Interviewer: The target is a DUF4358 domain-containing protein from Oscillospiraceae: MKRTAALLGAVMLLLSACGTQQITLDIQATADELAQSDLFGGDIFAIDSDIAATMYPDLPEGTSAAVYASSGASADEVAVFESKDEDGAKTVLKQVQQRFSDRRESYADYMPDEAEKLKDAVVRQSGVYVIAVVCADADSANEQVDGYLK

The starting design is a 91-residue minibinder: DDDDDLEELERLARALARAAERTKRQRRYRKHPRAIKEAYEQALILKQAERTRSGGSDEEAREEYRRELRRSLRFMRAVLERFEEAERRHQ

Predicted complex (target, then binder):
Amino acid sequence: MKRTAALLGAVMLLLSACGTQQITLDIQATADELAQSDLFGGDIFAIDSDIAATMYPDLPEGTSAAVYASSGASADEVAVFESKDEDGAKTVLKQVQQRFSDRRESYADYMPDEAEKLKDAVVRQSGVYVIAVVCADADSANEQVDGYLK
Amino acid sequence: DDDDDLEELERLARALARAAERTKRQRRYRKHPRAIKEAYEQALILKQAERTRSGGSDEEAREEYRRELRRSLRFMRAVLERFEEAERRHQ
């Protein structure tokens, strides 16, 4: 019994050690790299913080954001967030999902190809981070985002 | 010309901002308020981009901005026109 408990304790310690080795991202560098990648056929560019605050109002306190977007009536976007804790990041995930749903409806009658990009958008949480990518090739975007979150 | 398009951007940005205030009373037609918000965001992004991309020495960047501006102006006009038509139908 005690030797079995020691083995379970050792396994728990190994899992705890793996769990404490969380990813750490520089959110601006991550956004820059995604925006400069071959995921985008046209120019997207870094969005000033006051405009980003209009795009993403009500972010949890202590959340930082780096955003790239298009000025060409395109849904293309990169947004990378870091919250103070996982609960903050979970709130950000829901806010991004809701924003992309709203944007999809906004484009549906005007630019249906852009609405399809938003339908397939990548929105992923890992720990305190959220990464969102809207582009034409969602599979490639998922693979690149996996590279940052794994 | 380029000055005419930038004047139209400013005019449409103001019209979209006013329309956004009015959408608070248009609960029945939720698509229109969302499209107004999207068009207004595009106007803000274009105004930011104008400061960095239209005045520089890189002719290719300036031409790209002009194409993006014209495409977005068409979107903004279409959104605003449909919203205003919906308003008239409910008067």

How does it sit?

Designer: Its second and third helices lie across the target. The second runs from the target's helix around Arg103 and Ser106 to a hydrophobic patch at Phe45, Ile47 and Ile51. The third meets the target's Ser71–Ala73 loop and Tyr110. Nothing here is measured: all structures and effects on binding are computed.

Interviewer: Take L44W/A49L. The binder's Leu44 rests on the target's Ile51 and Thr54, and its Ala49 on Phe45. Is recognition predicted to be compromised?

Designer: Yes, severely. The mutant has no reliable pose, so its contacts are unknown. Both side chains grow, and may crowd the hydrophobic patch.

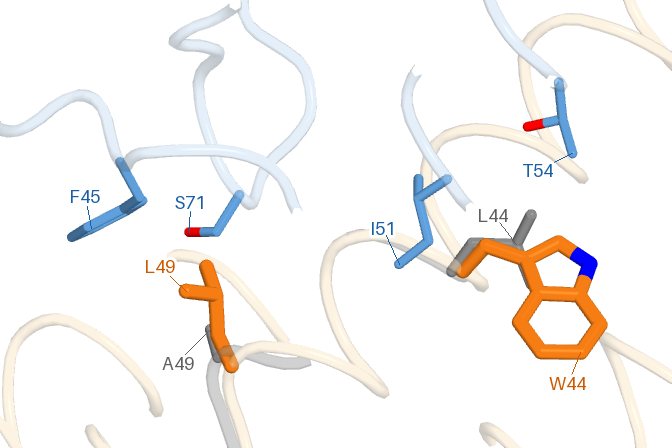
L44W/A49L near the target's Phe45, Ile51 and Thr54, with old side chains gray, new ones orange and target residues blue. Dashes in these pictures mark polar contacts in a single prediction; the discussion ignores those that don't recur across predictions.

Interviewer: In A35S/L46Y/R82F, the original residues touch the target's Ser106, Ser71 and Tyr110, respectively. Can this mutant out-bind the parent in the predictions?

Designer: No, it falls far short. Ser35 adds a hydrogen bond to the target's Ser106 backbone and Tyr46 stays on Ser71, but Phe82 only grazes Tyr110. The binder's Lys31 also loses its salt bridge to the target's Asp109. Those weakened contacts may outweigh the new bond.

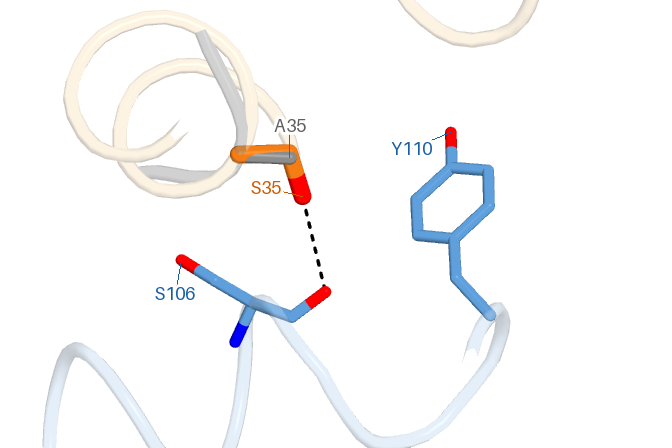
A35S beside the target's Ser106 and Tyr110.

Interviewer: Consider E38V/A49E/R82K. The binder's Glu38 forms a salt bridge with the target's Arg103 and a hydrogen bond with Tyr107; positions 49 and 82 touch Phe45 and Tyr110. What is the expected consequence?

Designer: Predicted binding weakens. All three replacements keep their packing, but valine can make neither of glutamate's polar bonds. That is a plausible cause, as is putting a charge against the target's Phe45.

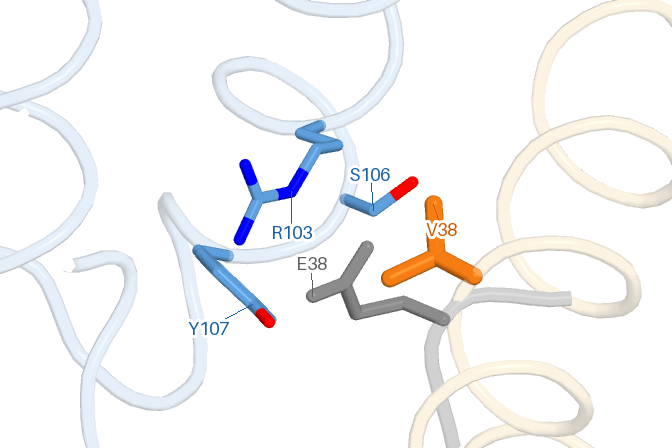
E38V with the target's Arg103, Ser106 and Tyr107.

Interviewer: With Q42A/R82F, we replace a glutamine bonded to the target backbone at Ser70 and Ala73, and the arginine on Tyr110. Does modelled binding rise?

Designer: No, it falls steeply. Phe82 packs against the target's Tyr110 and Ala42 against Ser71, but alanine's side chain cannot hydrogen-bond to the loop. The binder's Glu38 also loses its bond to Tyr107, so the glutamine may help seat its neighbors.

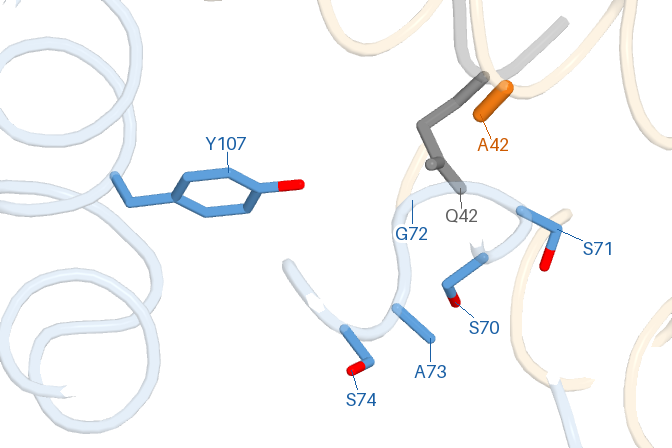
Q42A by the target's Ser70–Ser74 loop and Tyr107.

Interviewer: Next is K37R/Q48H/E68Y. The binder's Lys37 lies near the target's like-charged Arg99, Gln48 hydrogen-bonds to Ala46 and Asp48, and Glu68 bonds to Ser71. Is predicted affinity enhanced?

Designer: No, it is greatly diminished, and no dependable pose emerges. Histidine may be unable to reproduce glutamine's bonds, but there are no contacts to test that against.

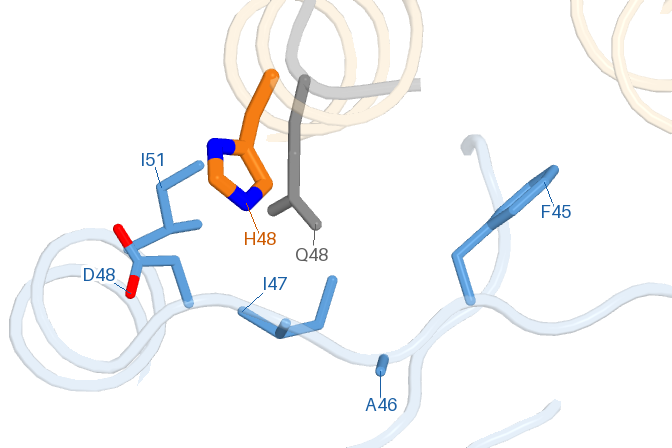
Q48H at the target's Phe45–Asp48 stretch and Ile51.

Interviewer: What happens to computed affinity with K31N/E38V/V79Y? Lys31 pairs with the target's Asp109, Glu38 with Arg103, and Val79 leans on Tyr110.

Designer: It drops sharply in the prediction, again without a trustworthy pose. Removing charged partners while adding bulk beside the target's Tyr110 could be too much together.

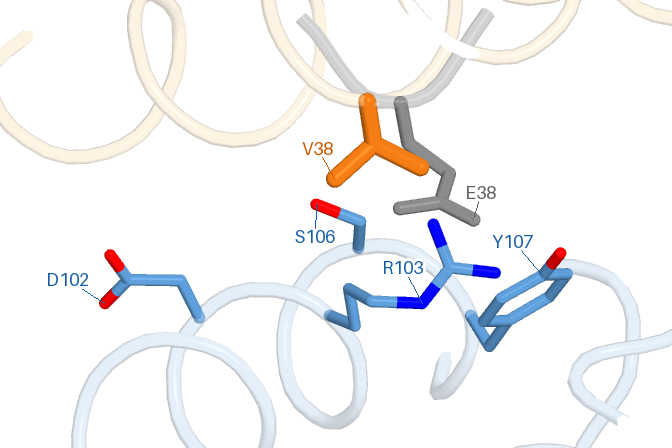
E38V near the target's Arg103, Ser106 and Tyr107.

Interviewer: K31R/R82D changes the lysine paired with the target's Asp109 and the arginine lying on Tyr110. Does it compromise modelled recognition?

Designer: No, predicted recognition improves, and this becomes the parent. Asp82 keeps the packing and adds a hydrogen bond to the target's Tyr110, while Arg31 hardly reaches Asp109. The binder's Arg71 gains a bond to the target's Ala73 backbone. A short acceptor may suit the tyrosine's hydroxyl, though neither mutation is tested alone.

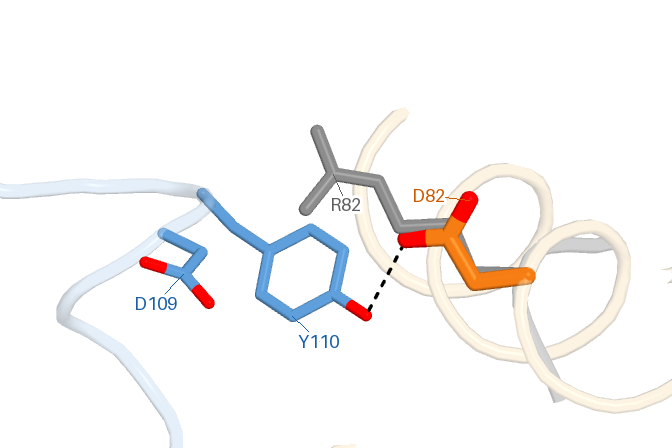
R82D with the target's Asp109 and Tyr110.

Interviewer: In E38W/L46T/S72Y, Glu38 starts out bonded to the target's Arg103 and Tyr107, Leu46 against Ser71, and Ser72 bonded to the Gly72 and Ala73 backbone. Is the mutant expected to out-bind this parent?

Designer: No, it trails badly. Thr46 finds a bond to the target's Gly72 backbone, but Trp38 and Tyr72 merely pack, and the binder's Gln42 loses hold of Ala73. Large rings seem poor substitutes for those polar bonds.

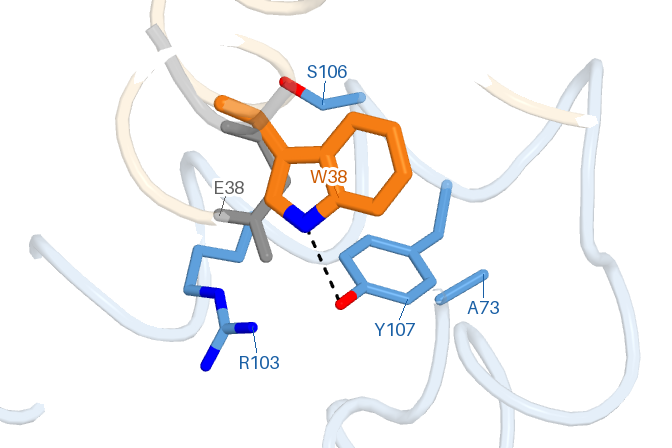
E38W among the target's Arg103, Ser106 and Tyr107.

Interviewer: Now D2L/R34P/E68A. The binder's Asp2 has no steady contact, Arg34 forms salt bridges with the target's Asp102 and Glu105, and Glu68 bonds to Ser71. What follows for predicted binding?

Designer: Essentially no change, so the parent stays. Leu2 remains off the interface. Pro34 keeps only a backbone bond to the target's Ser106, and Ala68 just packs on Ser71. The lost polar bonds appear dispensable, even though proline usually strains a helix.

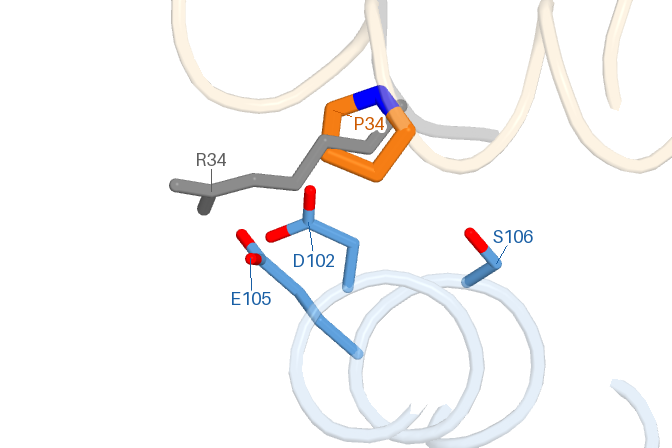
R34P near the target's Asp102, Glu105 and Ser106.

Interviewer: R34K/F75Q alters that same arginine and the phenylalanine nestled among the target's Ala73, Tyr107, Tyr110 and Met111. Does computed binding go up?

Designer: No, it goes down. Lys34 preserves the salt bridges, though not the backbone bond to the target's Ser106, while Gln75 scarcely brushes Tyr110 and Met111. Losing the ring from that hydrophobic niche is the likelier cause.

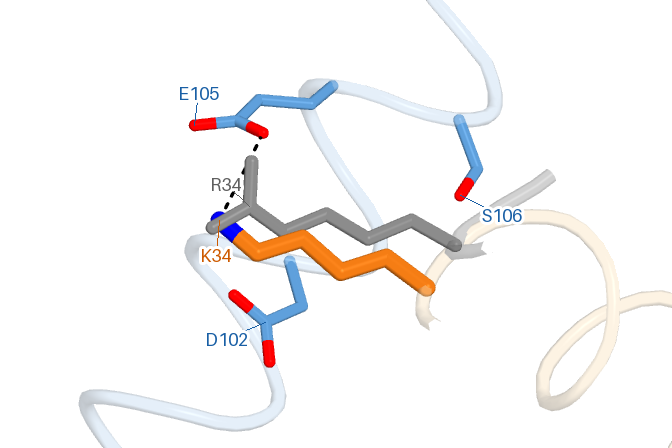
R34K near the target's Asp102, Glu105 and Ser106.

Interviewer: Then R34L/L46M/T52R. Arg34 pairs with the target's Asp102 and Glu105, Leu46 touches Ser71, and Thr52 has no lasting contact. Does predicted affinity exceed the parent's?

Designer: Yes, it is enhanced, and all three mutations carry forward. Leu34 packs on the target's Asp102 and Glu105, keeping the backbone bond to Ser106, and Met46 stays on Ser71. Arg52 forms a salt bridge with the target's Asp43 and lies against Phe45. The binder's Arg31 now pairs with Glu105, and its Gln42 bonds to Tyr107. Arginine's reach plausibly extends the interface, but the credit belongs to the set.

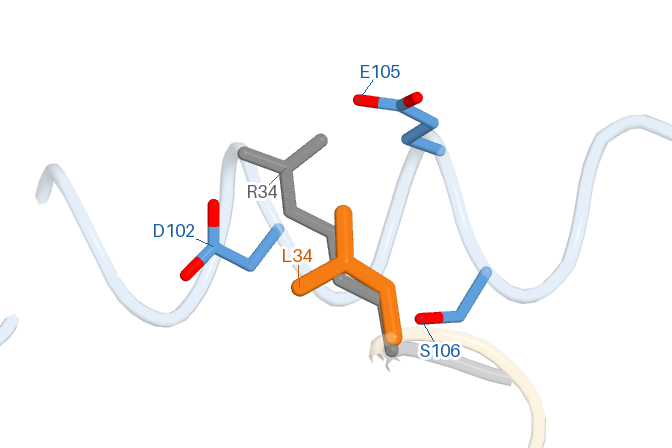
R34L near the target's Asp102, Glu105 and Ser106.

Interviewer: What does E63R/E68A do to modelled affinity? Glu63 has no steady partner, while Glu68 bonds to the target's Ser71 and touches Gly72.

Designer: Predicted affinity holds about steady, and the parent is kept. Arg63 finds no partner either, and Ala68 still touches the target's Ser71. Once more, that glutamate's hydrogen bond seems to matter little.

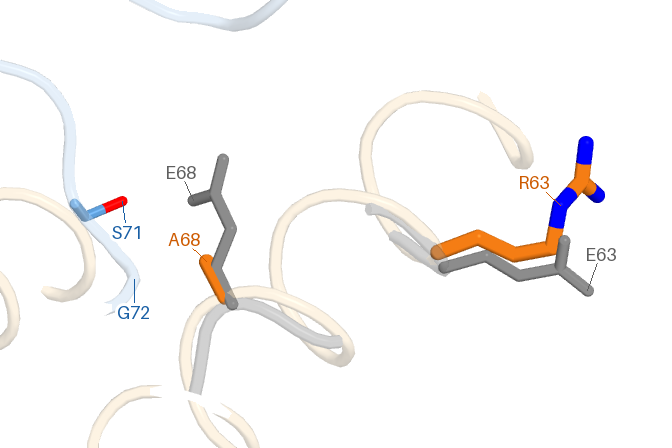
E68A and E63R, with the target's Ser71 and Gly72.

Interviewer: Take Q48K/A78F. The binder's Gln48 bonds to the target backbone at Ala46 and Asp48, and to the Asp48 side chain; its Ala78 touches Tyr110. Is recognition expected to suffer?

Designer: Yes, greatly. Lys48 gains salt bridges to the target's Asp48 and Asp50 but gives up the backbone bonds. Phe78 packs on Tyr110, and the binder's Arg31 loses Glu105. Charge pairing may not replace glutamine's precise fit, though the added ring could also shift the binder.

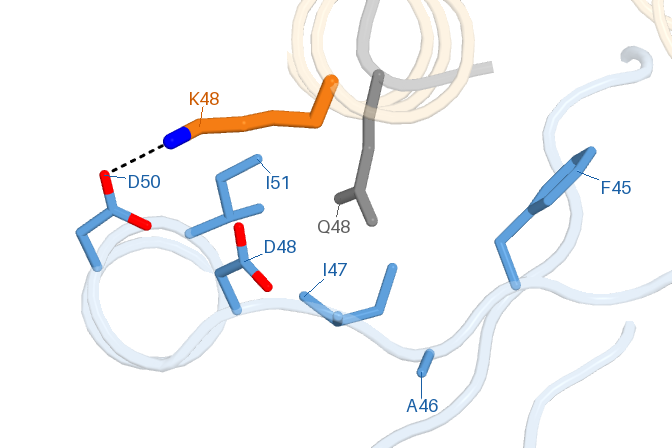
Q48K by the target's Ala46, Asp48, Asp50 and Ile51.

Interviewer: In L34I/Q42R/F75N, Leu34 starts on the target's Asp102 and Glu105, Gln42 bonds to Ala73, Ser74 and Tyr107, and Phe75 fills the niche by Met111. Can the mutant beat the parent's predicted binding?

Designer: No, it falls well short. Ile34 still packs, but Asn75 makes no steady contact. Arg42 bonds to the target backbone from Ser70 to Gly72, yet brings positive charge near Arg103. An emptied niche and repulsion probably both contribute.

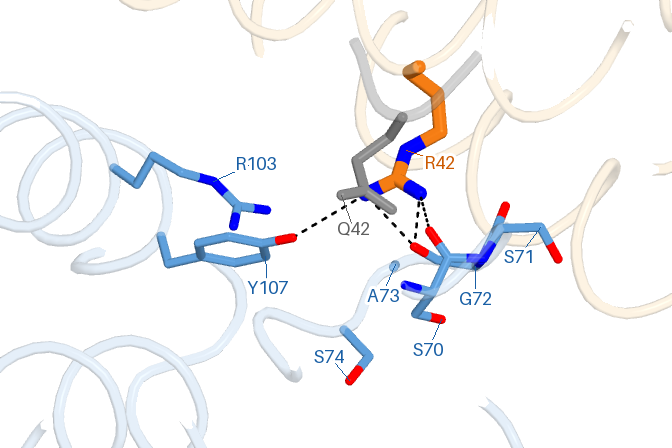
Q42R with the target's Ser70–Ser74 loop, Arg103 and Tyr107.

Interviewer: What consequence is predicted for E50G/Y65F/A78R? The binder's Glu50 and Tyr65 have no steady contacts, and Ala78 touches the target's Tyr110.

Designer: Binding is expected to stay about the same, so the parent remains. Gly50 and Phe65 stay off the interface. Arg78 adds bonds to the target backbone at Asp109 and Tyr110, while the binder's Ile45 loses Met55. The contacts don't settle why the new bonds bring no gain.

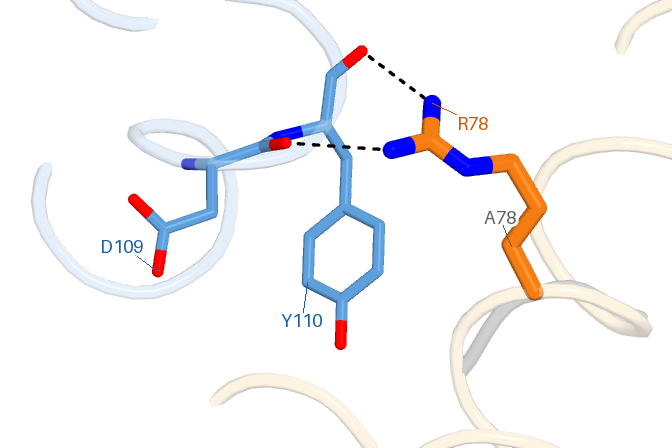
A78R beside the target's Asp109 and Tyr110.

Interviewer: Which design comes out best overall?

Designer: The one carrying K31R/R34L/L46M/T52R/R82D, which has a confidently modelled interface and is predicted to bind better than the start: DDDDDLEELERLARALARAAERTKRQRRYRRHPLAIKEAYEQALIMKQAERRRSGGSDEEAREEYRRELRRSLRFMRAVLEDFEEAERRHQ

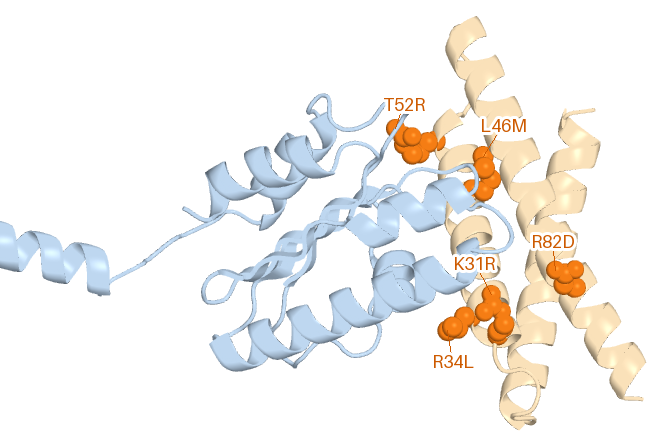
The final complex, with the target pale blue, the binder pale orange and side chains that differ from the start as orange spheres.

Interviewer: What does this target want from a binder?

Designer: The predictions favor polar anchors with hydrophobic packing between them, though every mutant combines changes, so each position's role is inferred. They favor keeping Glu38 for the target's Arg103 and Tyr107, Gln42 and a small Ser72 for the loop around Ala73, and Gln48 for the Ala46 and Asp48 backbone. The binder's Phe75 suits the niche formed by Tyr107, Tyr110 and Met111, while its Leu44, Ile45 and Ala49 cover the patch around the target's Phe45 and Ile51.

At the edges, the favored combination has Arg31 near the target's Glu105 and Asp109, Leu34 on Asp102, Met46 on Ser71, Arg52 reaching Asp43, and Asp82 bonding to Tyr110. Binder positions 34 and 68 can do without their charges. The predictions argue against swapping the polar anchors for bulk or positive charge, making position 75 polar, enlarging 44 and 49 together, or putting phenylalanine at 82.